Trying side-chain replacements in a minibinder against a MEKHLA domain protein

A methionine stands out at this site, at the end of a helical stretch rich in isoleucine and lysine. The target is a MEKHLA domain-containing protein from the Terrabacteria group, possibly just one domain of it, and the binder was a helical miniprotein of 67 residues. Every structure and outcome here was computed rather than measured.

Target sequence: MIIKLYLLDKIKPKITEISFMIPPVPDTNNQFYLGHINLLRQSYERLIGKTFGPKDLTGLSLAQAIYKAPYVVVSHSTEPDPVFNYANLTAQKLFEFPWAEFCQLPSRQSAEVPNQMERQQLLDTVTRKGFIENYQGIRIAKSGRRFWIKNVTVWNLYDTDGIYQGQGAIYSHWETIG

Starting binder: MKLLRKKVYKLLKRVFEELRGEEVSEDEMKELFDYFMDVLKKNGVSEEDLEYFEKLWDKFYEEYLKQ

Replacements always refer to the binder. Each variant was built from, and compared with, the working design, meaning the best one up to that point.

The first variant was L32->M + D49->N. L32, in the binder's second helix, packed against target L8 and I11, while D49, in the third, sat near the like charge of target E101. The pair was expected to make no real difference and was set aside. M32 kept the same hydrophobic partners, and N49 removed the charge but only grazed E101.

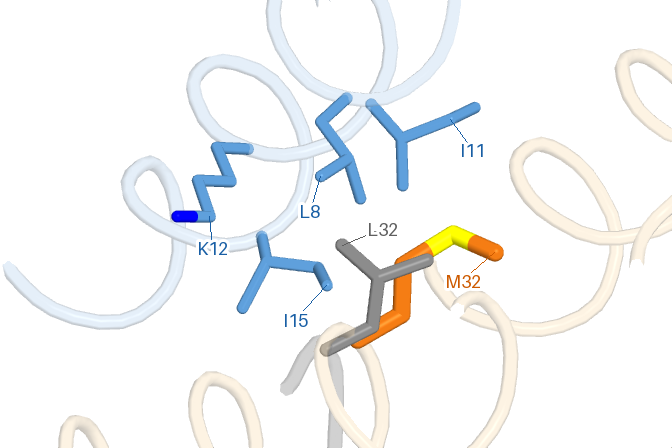
L32->M beside target L8, I11, K12 and I15, with the old side chain gray, the new one orange and target residues blue. Throughout, dashed lines are the polar contacts of just the one model drawn; the discussion ignores those that don't recur across predictions.

K7->W + L19->V altered the first helix, where K7 lay against target M21 and L19 against target L7 and I11. This was expected to hurt. W7 still met M21, but V19 hardly reached I11, and binder E23 lost its backbone hydrogen bond to target K4. Valine may have been too short, though the tryptophan could share the blame.

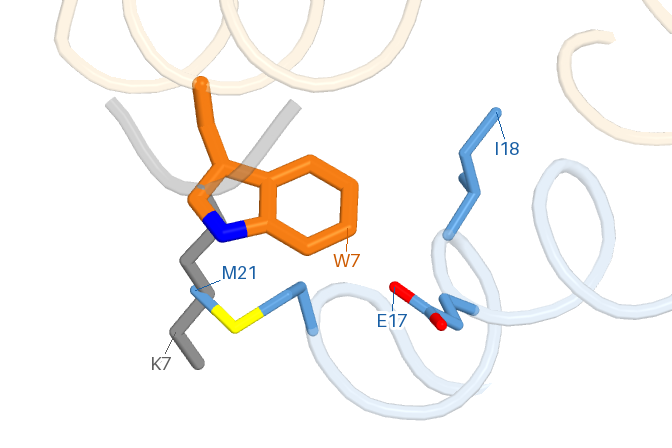
K7->W with target E17, I18 and M21.

D27->E lengthened a second-helix residue that had no consistent target contact. Binding was predicted to stay about level, so D27 remained. The glutamate carried the same charge and found no lasting partner either.

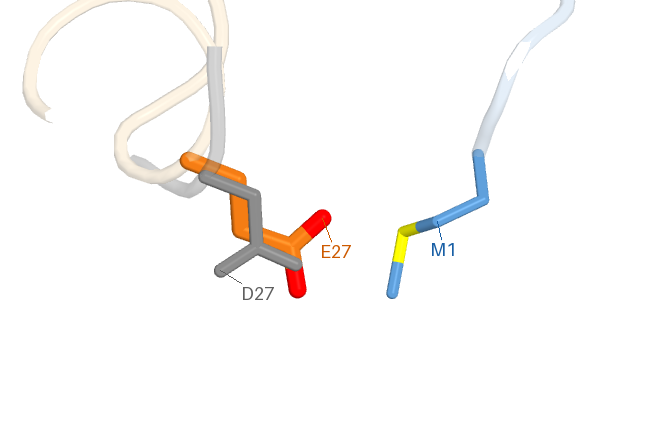
D27->E with target M1.

L32->I + D49->N returned to the leucine on target L8 and I11 and the aspartate near target E101. The combination was expected to help, and it became the working design. I32 touched the target only lightly, but N49 hydrogen-bonded to target Q104, and binder L4 and L11 gained packing. Since N49 had brought no gain alongside methionine, isoleucine mattered here, perhaps by letting the helices settle differently.

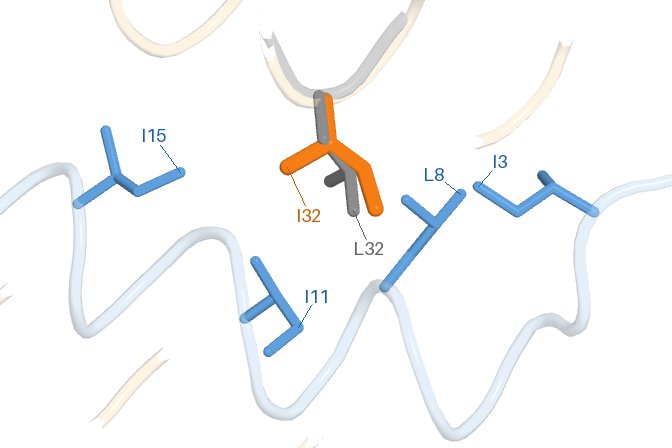
L32->I with target I3, L8, I11 and I15, the old binder overlaid on the new pose.

In L3->N + G44->A + E48->R, the binder's L3 had no regular partner, loop residue G44 made a backbone hydrogen bond to target Q104, and third-helix E48 brushed target Q109. These replacements were expected to hurt badly. No reliable binding pose emerged, leaving no contacts to show which was responsible.

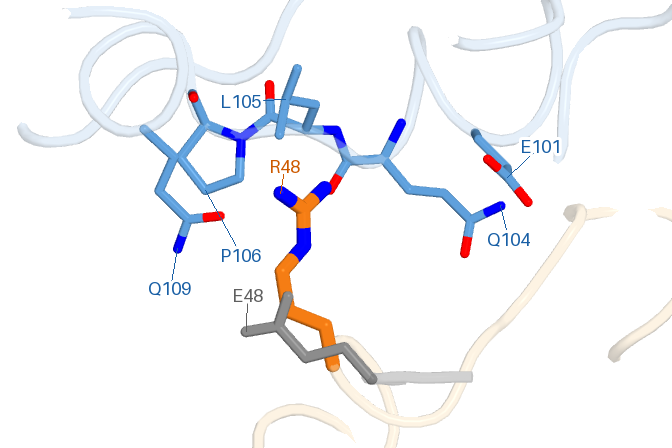
E48->R with target E101, Q104, P106 and Q109, overlaid on the earlier pose.

Next came R14->I + V24->F + L40->F. First-helix R14 formed a salt bridge with target E17, loop residue V24 skimmed target L7, and second-helix L40 packed on target I18. The prediction was that this would hurt severely, and the binder could not be placed with confidence. Losing the salt bridge and crowding in two aromatic rings were both plausible causes.

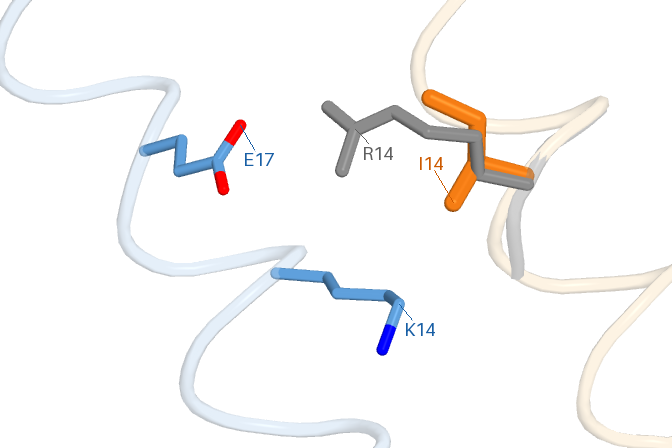
R14->I with target K14 and E17, overlaid on the earlier pose.

L3->N + G44->A changed the partnerless leucine and the glycine bonded to target Q104, leaving E48 alone. It too was expected to hurt greatly, with no dependable pose. The arginine was therefore not needed for that kind of loss.

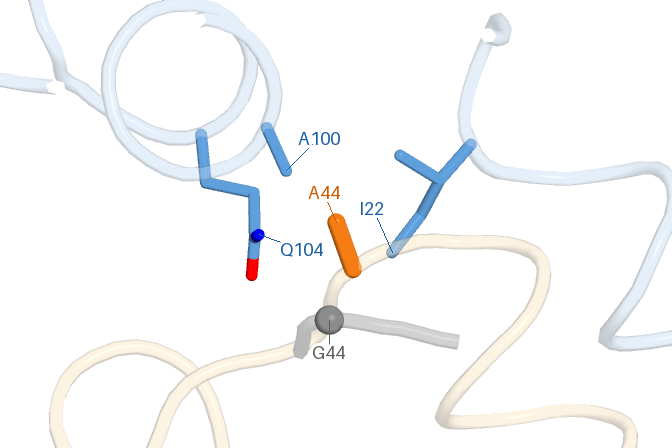
G44->A with target I22, A100 and Q104, overlaid on the earlier pose.

K2->D + E31->S + E48->R involved three marginal contacts: K2 with target D81 and V83, E31 with target I3, L8 and K12, and E48 with target Q109. Together they were expected to help, and all three were carried forward. D2 just brushed V83, S31 packed on I3, and R48 lay against target P106 despite the like charge of target R108. Binder E18 and E28 regained salt bridges to target K14 and K4. The gain may have been spread across the interface, and no single replacement could be credited.

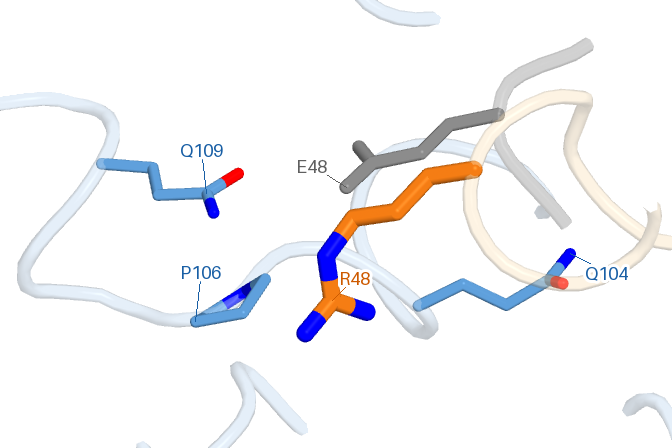
E48->R with target Q104, P106 and Q109.

N49->E replaced the amide that hydrogen-bonded to target Q104. On its own, it was expected to hurt substantially. The glutamate sat near target E101, the pose shifted, and binder L4 came off target M21. Charge repulsion and the lost bond were the likely reasons.

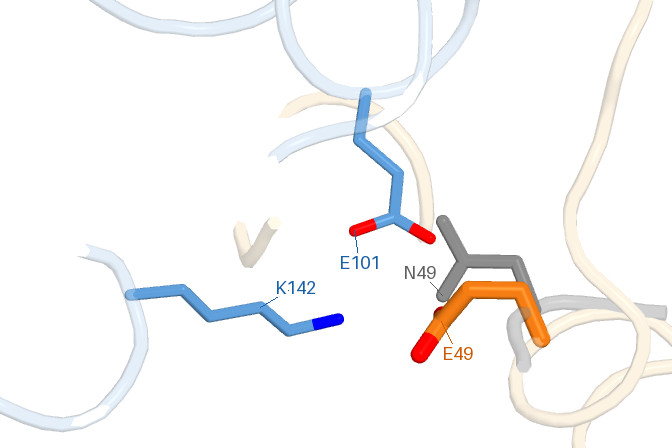
N49->E with target E101 and K142, the old binder overlaid on the new pose.

V8->W + L11->N + L19->W reworked the first helix. V8 lightly touched target M21, L11 nestled among target K14, E17, I18 and M21, and L19 covered target L7 and I11. The set was expected to hurt heavily and gave no credible pose. Two bulky rings and a polar group in a hydrophobic contact probably disrupted this face.

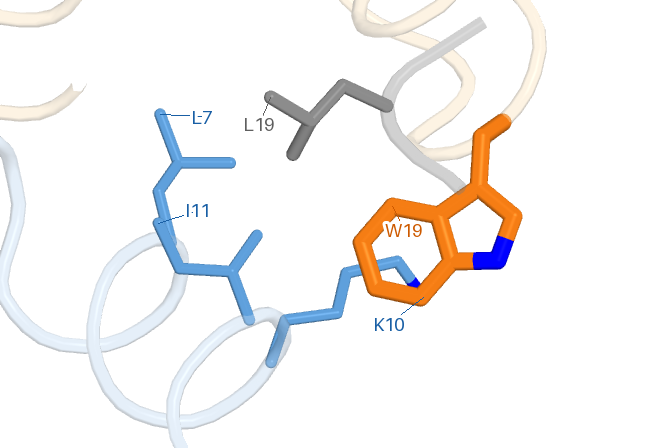
L19->W with target L7, K10 and I11, overlaid on the earlier pose.

For L3->N + K7->M + I32->F, the starting points were a free L3, K7 on target M21, and I32, by then resting on target I3. The computed verdict was that it would hurt. N3 remained unengaged, M7 kept M21, and F32 spread over target L7, L8 and I11, yet binder E18 lost its salt bridge to target K14. The ring may have nudged the helices out of position, although it was never tested alone.

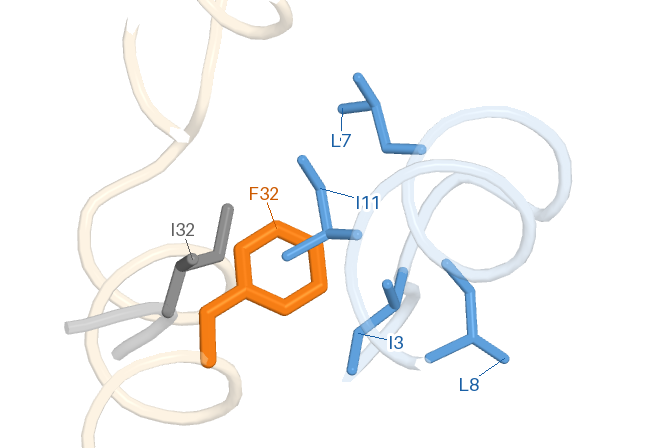
I32->F with target I3, L7, L8 and I11.

L11->N + E22->K + D27->E took out the leucine beside target I18 and M21, a loop glutamate that touched target L7 and salt-bridged to target K10, and the noncontacting D27. A large loss was predicted. N11 hydrogen-bonded to the backbone of target K14 and kept I18 but gave up M21, while K22 lost the salt bridge. Either loss could have mattered, whereas D27->E had earlier been neutral.

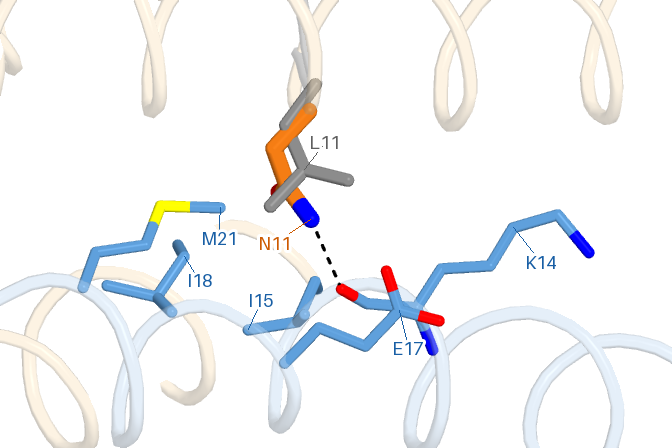
L11->N with target K14, I15, E17, I18 and M21.

L4->V + R14->K + V45->P affected first-helix L4 on target M21, I22 and Q104, R14 on target K14 and E17, and loop residue V45 on target I22. This was expected to hurt sharply, and no trustworthy pose was found. Shorter side chains or a loop constrained by proline might have been the cause.

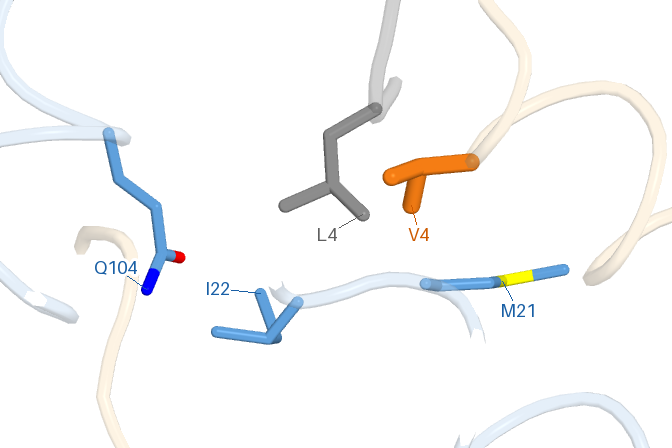
L4->V with target M21, I22 and Q104, overlaid on the earlier pose.

With L11->D + S31->N, the leucine among target K14, E17, I18 and M21 became an acid, and the serine on target I3 became an amide. The pair was expected to hurt considerably. N31 reached target M1 and the backbone of I2, but D11 made little contact, and binder R14 lost its salt bridge to target E17. As with asparagine, a short polar side chain seemed a poor substitute for L11, though neither was tried alone.

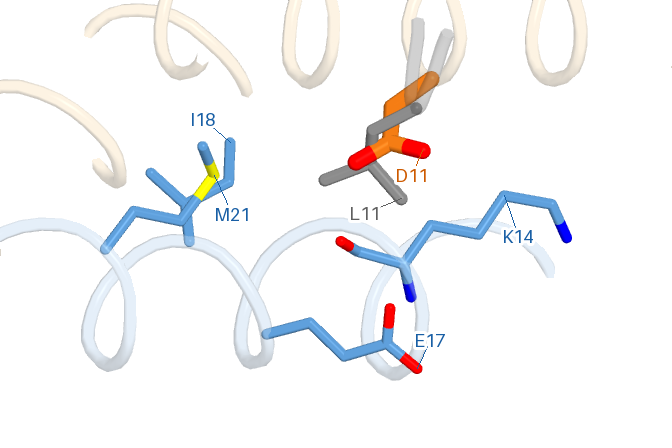
L11->D with target K14, E17, I18 and M21.

G44->A was then tested by itself, at the loop position whose backbone bonded to target Q104. That one methyl group was expected to hurt drastically, leaving no convincing pose. The loop probably needed a conformation or a close approach that only glycine allowed. This could also account for both earlier variants containing A44.

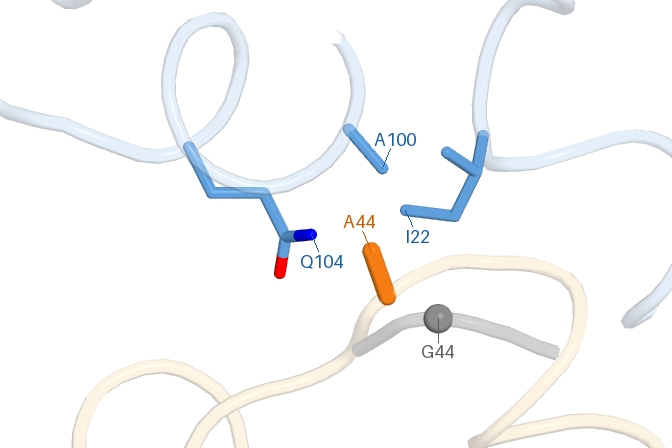
G44->A with target I22, A100 and Q104, overlaid on the earlier pose.

L3->N alone changed the leucine just before the first helix, which still had no steady partner. It was expected to help and entered the working design. N3 only grazed target E79, so the contacts did not explain the gain. Its earlier losses evidently depended on the accompanying replacements.

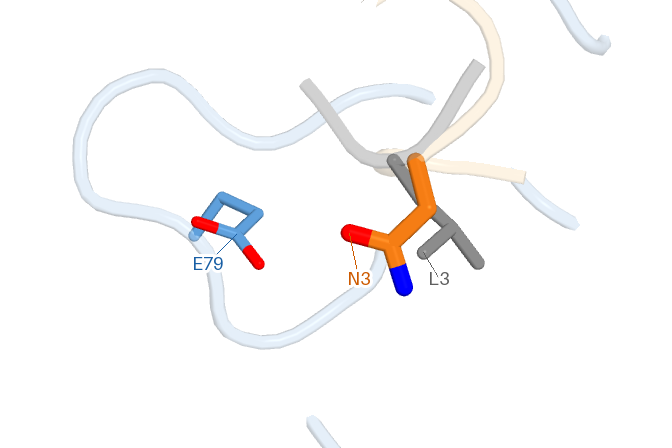
L3->N with target E79.

Y35->I replaced a second-helix tyrosine that packed on target K12 and I15 and hydrogen-bonded to target T16. The change was expected to hurt a great deal. I35 kept I15 and touched target M1, but lost K12 and T16. Isoleucine presumably lacked both the ring's reach and its hydroxyl.

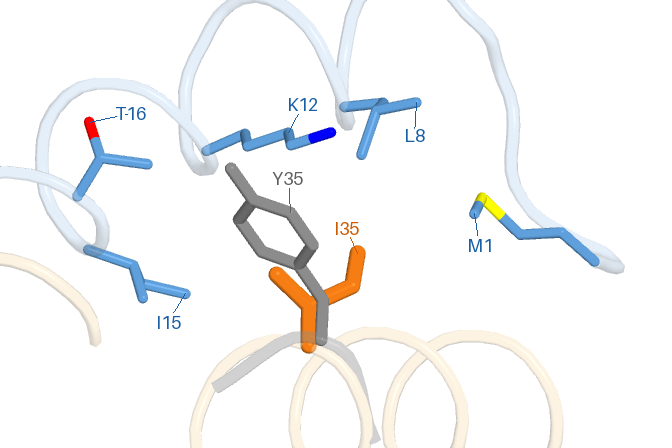
Y35->I with target M1, L8, K12, I15 and T16.

The best design overall carried K2->D + L3->N + E31->S + L32->I + E48->R + D49->N. It was predicted to bind far better than the start, with a confidently modelled interface.

Final binder: MDNLRKKVYKLLKRVFEELRGEEVSEDEMKSIFDYFMDVLKKNGVSERNLEYFEKLWDKFYEEYLKQ

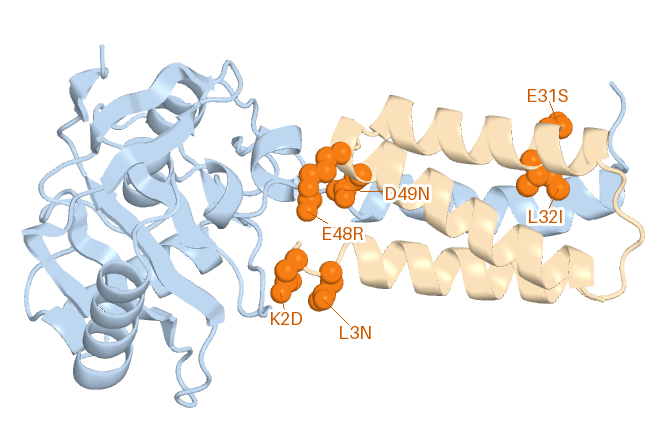
The final complex, with the target pale blue, the binder pale orange and side chains differing from the start as orange spheres.

For this target, the predictions favored hydrophobic cover along L7, I11, I15, I18, M21 and I22, supplied by binder L4, L11, V15, L19, F36, V39 and L40. They favored tyrosine at binder position 35, packing while bonding to target T16. Charged partners lined that strip, with binder R14 paired to target E17, E18 to target K14 and E28 to target K4. Around target Q104, the preference was for glycine at binder position 44 and neutral hydrogen-bonding groups, S46 and N49. Isoleucine was preferred to methionine at 32, and asparagine to leucine at 3.

The clearest things to avoid were alanine at binder position 44, glutamate at 49 near target E101, and isoleucine in place of Y35. Polar residues at 11 and added aromatic bulk were also disfavored, though only in variants with several replacements.